# Interface mutations in a minibinder against an ArsR family regulator

## The starting interface

The starting design was an 87-residue minibinder that laid two helices against an ArsR family transcriptional regulator from Pseudomonadota. All structures and binding effects described here were predicted by computation, and none was measured.

Target sequence: MNSFSEHVTADRRLVVLRLLEQAPDYRGNAFLLQRALDGFGHAVGMDRLGTDLAWLAEQDLVKVEQVGGVSIAALTQRGLDVANGRATVPGVARPAPGI

Starting binder sequence: SGMEKLIKNAAQALKDRVKELRRRGDASEDELFAVHNILKGLKHGFKYFIEFIMPEELKEGLLELAERLFDEVIEMQEEVMEEAKKQ

The two are predicted to dock like this:
Amino acid sequence: MNSFSEHVTADRRLVVLRLLEQAPDYRGNAFLLQRALDGFGHAVGMDRLGTDLAWLAEQDLVKVEQVGGVSIAALTQRGLDVANGRATVPGVARPAPGI
Amino acid sequence: SGMEKLIKNAAQALKDRVKELRRRGDASEDELFAVHNILKGLKHGFKYFIEFIMPEELKEGLLELAERLFDEVIEMQEEVMEEAKKQ
Repeated sequence: MNSFSEHVTADRRLVVLRLLEQAPDYRGNAFLLQRALDGFGHAVGMDRLGTDLAWLAEQDLVKVEQVGGVSIAALTQRGLDVANGRATVPGVARPAPGI
Repeated sequence: SGMEKLIKNAAQALKDRVKELRRRGDASEDELFAVHNILKGLKHGFKYFIEFIMPEELKEGLLELAERLFDEVIEMQEEVMEEAKKQ
């Protein structure tokens, strides 16, 4: 299928994990994640972000809970390892050196 | 509006959670810290979305609502955290 689309999605997923790594208590809500992703060139709607969070949760890279209909994502230890490049998961980009 | 309902539902859900933490009286520091951060993060996230995404004529009312409801719950959570320190 489209290799460019797969790379964009994989990069977006890595950015989500790195944003959570840098967030207080390794947690972020969908509004803050969407805002931050836009600043990294990933202008996605809440439906796409929700799909990415669900996918990351299925890989045990985050835990997602709903608070009154708003998604809260929390980084797992495995998600932290992927964000730092200590582990790899197909579908998530690898961090570039020095990032 | 849909945004008004979302703000109210999220604030109420967290208010219920804070009440349960207070009722239990045995929440860990980590658990208390997590709920406090979720509250502050959601307040910030709603305010960001309202300020930069919502139509101008809706901003003042929605910002006031979000601040009022989340500040109420944050205050409750901070009381619970203070109560936990006395034990």

On binder helix 1, Leu6 rested against target Phe31, Gly69 and Val70, Asn9 against Gly68, and Ala13 and Leu14 against Val67, while Arg17 formed a salt bridge with target Glu65.

On helix 2, Phe33 and Asn37 met the target's loop residue Asp25, Ile38 met its Arg27 and Ile72, and the Gly41 backbone hydrogen-bonded to its Asn29. Binder Leu42 covered the target's strand residues Asn29, Val67, Val70 and Ile72. Further along, Phe46 lay against target Phe31 and Val70, Tyr48 against Arg35, and Phe49 against Phe31.

Each mutant was made from, and compared with, the best design so far, called the template.

## Helix 1 and the middle of helix 2

The first mutant combined L6F with F33L, and its predicted affinity fell sharply. Leu6 had contacted target Phe31, Gly69 and Val70, and Phe33 target Asp25. The mutant could not be placed reliably, so its contacts were unknown, and the two effects could not be separated.

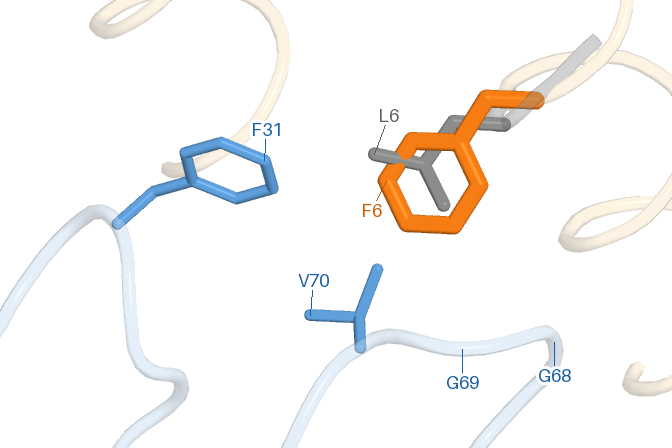
L6F overlaid on the template's pose near target Phe31, Gly69 and Val70, with the old side chain gray, the new one orange and target residues blue. Each close-up shows one of several predicted models, with close polar atoms joined by dashes; the text follows the consensus of the predictions, so the two can differ.

L6Y with L42K scored far below the template. No dependable complex emerged. Lysine would bring a charge to the largely nonpolar patch around target Val67, Val70 and Ile72, although the larger ring at binder position 6 could also have been responsible.

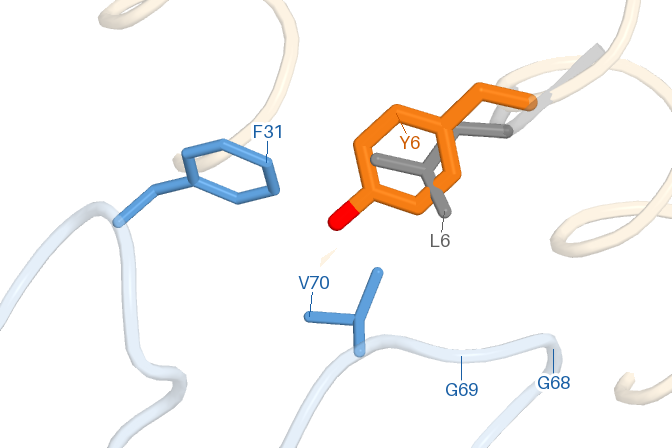
L6Y overlaid on the template's pose near target Phe31, Gly69 and Val70.

With F33R and A34R, predicted affinity increased, and this mutant became the template. Arg33 only grazed target Asp25, whereas Arg34 packed against target Arg27, which alanine had scarcely reached. Binder Asn37 gained a contact with target Pro24 and a hydrogen bond to Asp25. These gains may have outweighed the closeness of like charges on Arg34 and Arg27, but neither mutation was tested alone.

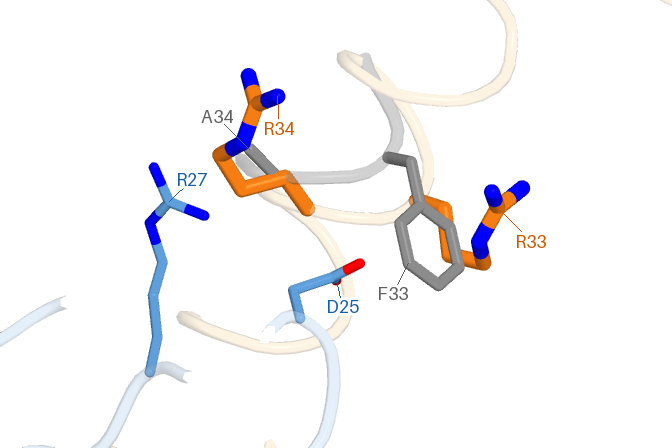
F33R and A34R beside target Asp25 and Arg27.

L6F alone lowered predicted affinity steeply. Leucine had touched target Gly69 and Val70 in this template, and phenylalanine left no trustworthy pose. Both are hydrophobic, so size or shape was the likely problem, and this mutation may have sufficed to explain the first mutant's result.

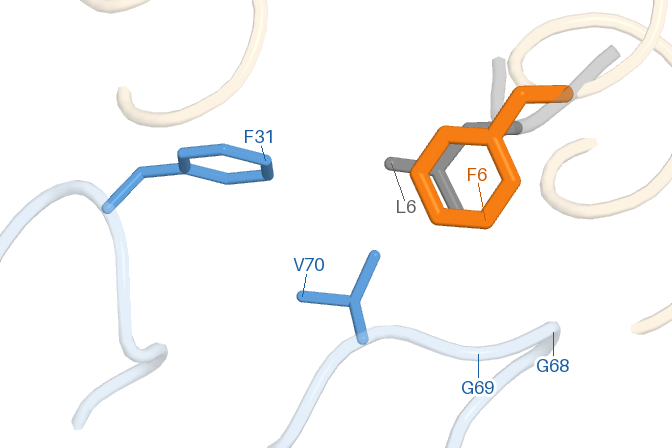
L6F superposed on the template's pose beside target Phe31, Gly69 and Val70.

## Contacts around target Glu65, Phe31 and Arg35

The pair R17K and Y48F was expected to hurt binding severely. Arg17 had paired with target Glu65 and Tyr48 had leaned on target Arg35, but the mutant's placement was uncertain. Lysine keeps the charge with less reach, and phenylalanine keeps the ring without its hydroxyl; either difference could have mattered.

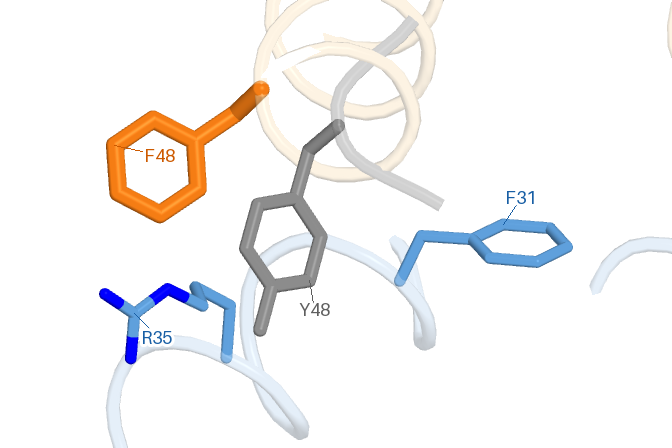
Y48F beside target Phe31 and Arg35.

For F46Y with Y48I, predicted affinity was much lower. No reliable arrangement replaced the contacts of Phe46 with target Phe31 and Val70, or of Tyr48 with target Arg35. A hydroxyl in nonpolar surroundings and the loss of a ring beside arginine were both plausible costs.

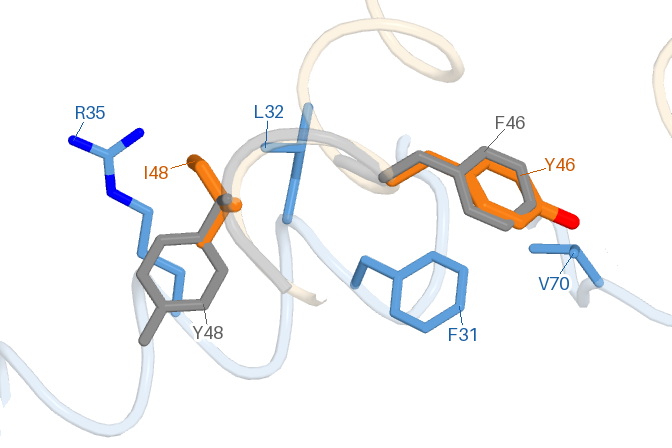
F46Y and Y48I overlaid on the template's pose near target Phe31, Leu32, Arg35 and Val70.

A10L together with F49S caused a large decrease in predicted affinity. Ala10 had sat against target Val67 and Phe49 against target Phe31, and the new contacts could not be assigned. Leucine may have crowded the first site, or serine may have left the second uncovered.

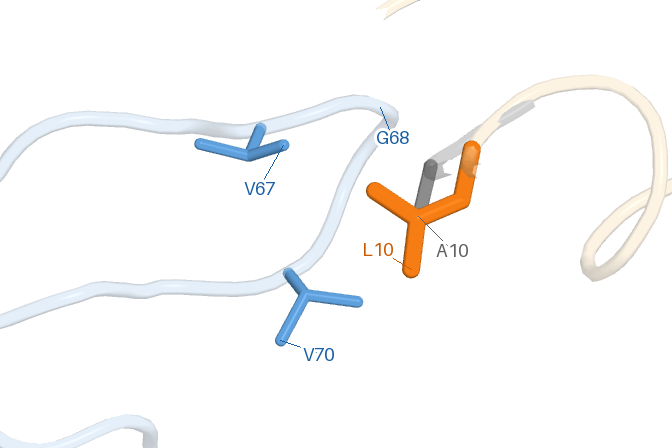
A10L superposed on the template's pose near target Val67, Gly68 and Val70.

The mutant carrying L6I and R17N scored far below the template and lacked a convincing pose. Isoleucine branches closer to the backbone than leucine and might have fitted target Gly69 and Val70 poorly. Short, neutral asparagine could not reproduce the salt bridge to target Glu65. Their separate effects remained unresolved.

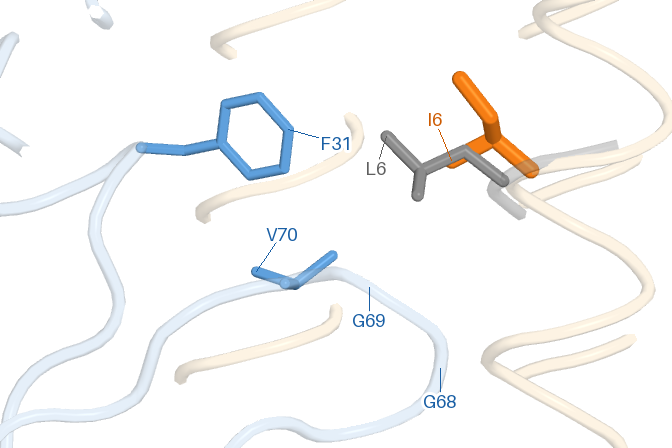
L6I overlaid on the template's pose beside target Phe31, Gly69 and Val70.

F52D raised predicted affinity and was carried forward. Phe52 had made no consistent contact, whereas aspartate formed a salt bridge with target Arg35, which probably accounted for the gain. Elsewhere, binder Leu6 regained its contact with target Phe31, and Tyr48 reached target Leu32.

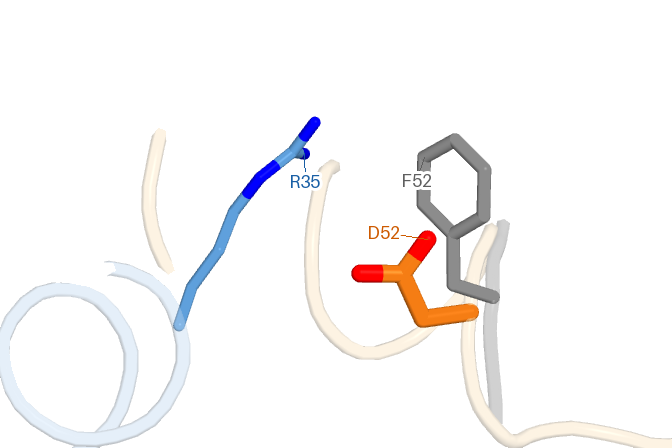
F52D beside target Arg35.

With F49Y, predicted affinity rose, and the mutation joined the template. Tyrosine preserved the ring contact with target Phe31 and also touched target Met46, suggesting that this site had room for a slightly longer aromatic side chain.

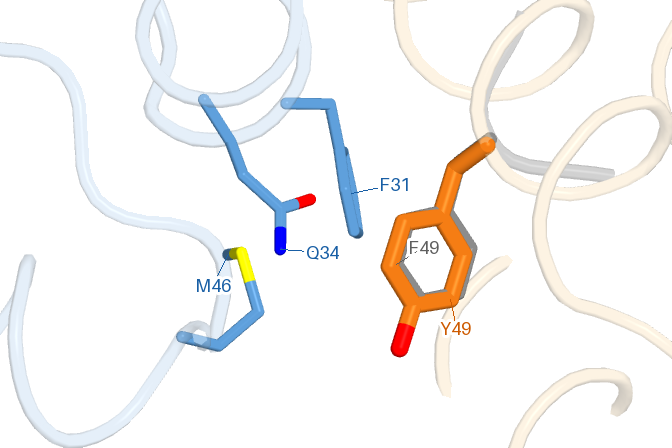
F49Y beside target Phe31, Gln34 and Met46.

R17H made predicted affinity fall steeply. The salt bridge to target Glu65 disappeared, and histidine found no lasting contact in its place. Because histidine is shorter and mostly uncharged at neutral pH, the result pointed to a need for both reach and charge, consistent with the earlier lysine and asparagine mutants.

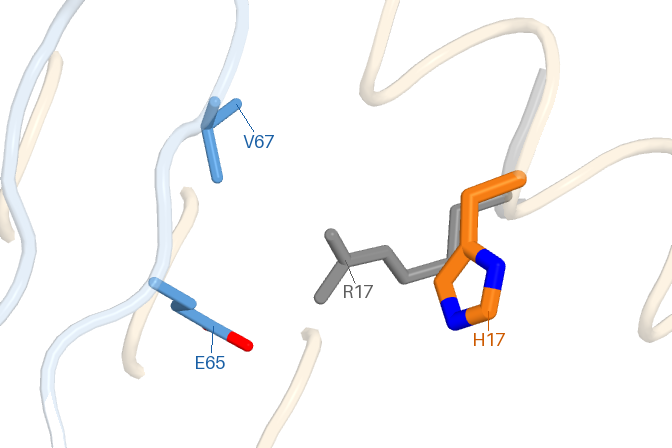
R17H beside target Glu65 and Val67.

N9M with Y49F scored far below the template. Asn9 had contacted target Gly68, and Tyr49 target Phe31 and Met46, but the mutant could not be positioned with confidence. It differed from the earlier F52D template only by Met9, which implicated methionine, perhaps as too bulky beside the target's loop.

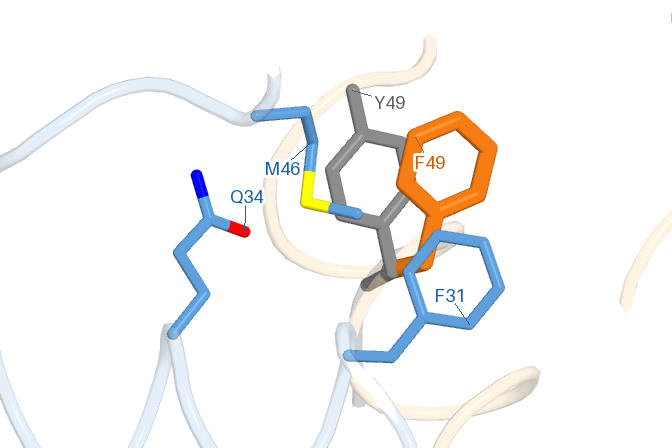
Y49F overlaid on the template's pose near target Phe31, Gln34 and Met46.

## The surfaces around target Asn29 and Val67

When G41E was paired with Y48F, predicted affinity decreased greatly. Gly41 had hydrogen-bonded through its backbone to target Asn29, and Tyr48 had touched target Leu32 and Arg35. No credible pose remained. Glutamate may have blocked the backbone's close approach, but Y48F had also appeared in an earlier unfavorable pair and could not be excluded.

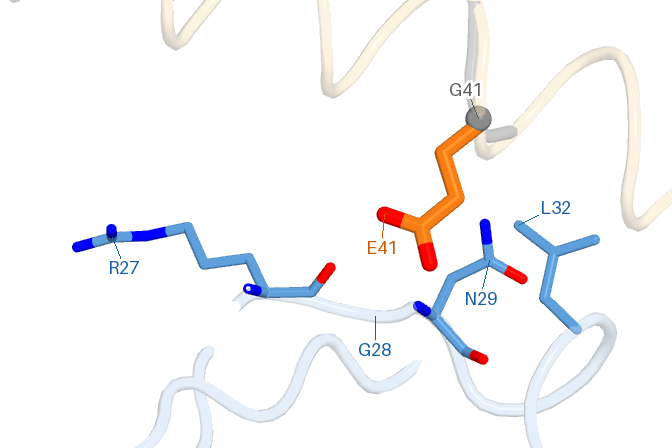
G41E superposed on the template's pose near target Arg27, Gly28, Asn29 and Leu32.

On its own, L6Y gave a much lower predicted affinity. Tyrosine kept leucine's contact with target Gly69 but lost Phe31 and Val70, and a contact gained between binder Leu42 and target Ile72 did not compensate. As with phenylalanine, a rigid ring seemed a poor match for this site.

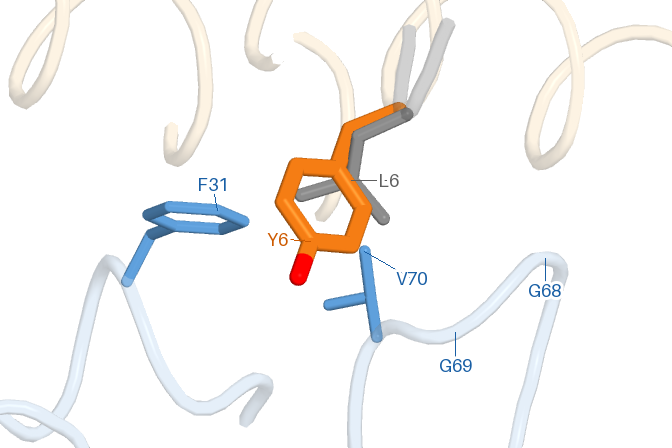
L6Y beside target Phe31, Gly68, Gly69 and Val70.

A10N and G45E together were expected to hurt binding badly. Ala10 had only brushed target Val67, Gly68 and Val70, and Gly45 target Asn29, Phe31 and Leu32. The mutant had no dependable placement, possibly because these small residues occupied gaps too narrow for larger, polar ones.

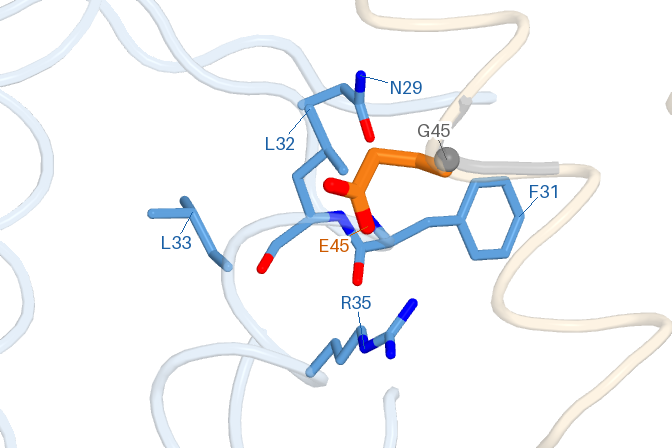
G45E overlaid on the template's pose near target Asn29, Phe31, Leu32 and Arg35.

The combination of L14M and H44L scored above the template and replaced it. Met14 retained the contact with target Val67, and Leu44 settled against target Leu32, which histidine had hardly touched. Binder Ile38 lost target Ile72, and Leu42 lost target Val67. The added nonpolar contact may have offset these losses, though neither mutation could be credited individually.

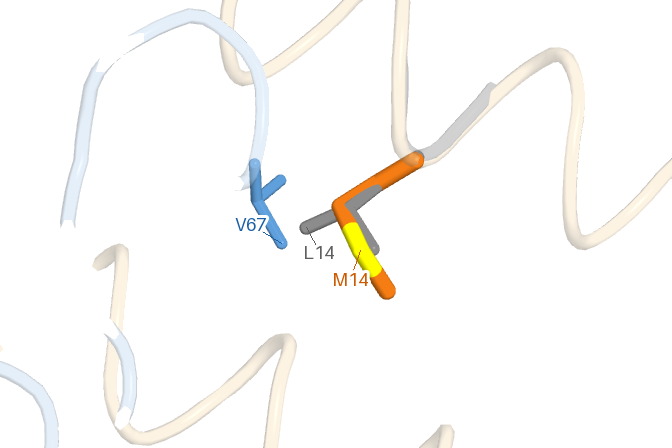
L14M beside target Val67.

After G45F, predicted affinity dropped sharply. Glycine had lightly touched target Asn29, Phe31 and Leu32, and phenylalanine yielded no reliable complex. Limited room was the simplest inference, and it would also fit the mutant containing G45E.

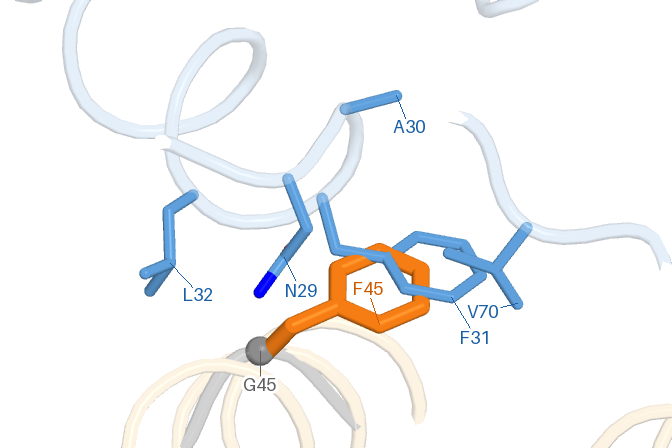
G45F superposed on the template's pose near target Asn29, Phe31, Leu32 and Val70.

## The interface as a whole

The best design carried L14M, F33R, A34R, H44L, F49Y and F52D. Its predicted affinity was far higher than that of the starting design, and its interface was modelled with confidence. Tyr49 still lay against target Phe31, although its contact with target Met46 did not persist.

Final binder sequence: SGMEKLIKNAAQAMKDRVKELRRRGDASEDELRRVHNILKGLKLGFKYYIEDIMPEELKEGLLELAERLFDEVIEMQEEVMEEAKKQ

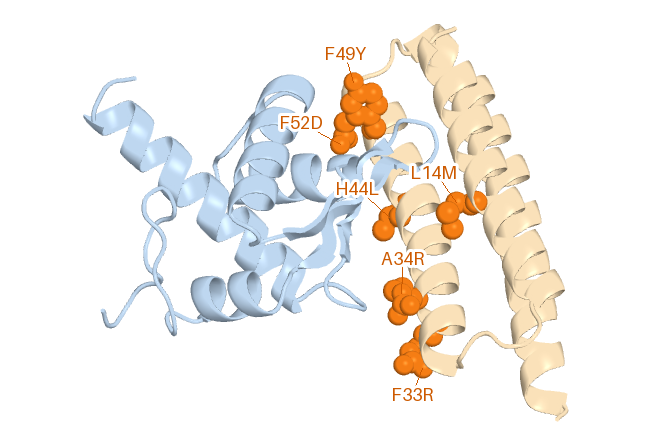
The final complex, with the target pale blue, the binder pale orange and side chains that differ from the start shown as orange spheres.

The predictions favored a binder that covered target Phe31, Val67 and Val70 with closely fitting, largely nonpolar side chains: leucine at position 6, supported by Ala13, Met14, Leu42, Phe46 and Tyr49. Leu44 and Tyr48 extended this surface over target Leu32. Around it, they favored complementary charges, with Arg17 reaching target Glu65 and Asp52 meeting target Arg35. The arginine pair at 33 and 34 was preferred near target Asp25, where binder Asn37 supplied a hydrogen bond.

The clearest things to avoid were aromatic rings at binder positions 6 and 45 and histidine in place of Arg17. With less certainty, because the evidence came from paired mutations, the predictions also favored keeping Asn9, small residues at 10 and 41, an uncharged residue at 42, and tyrosine at 48.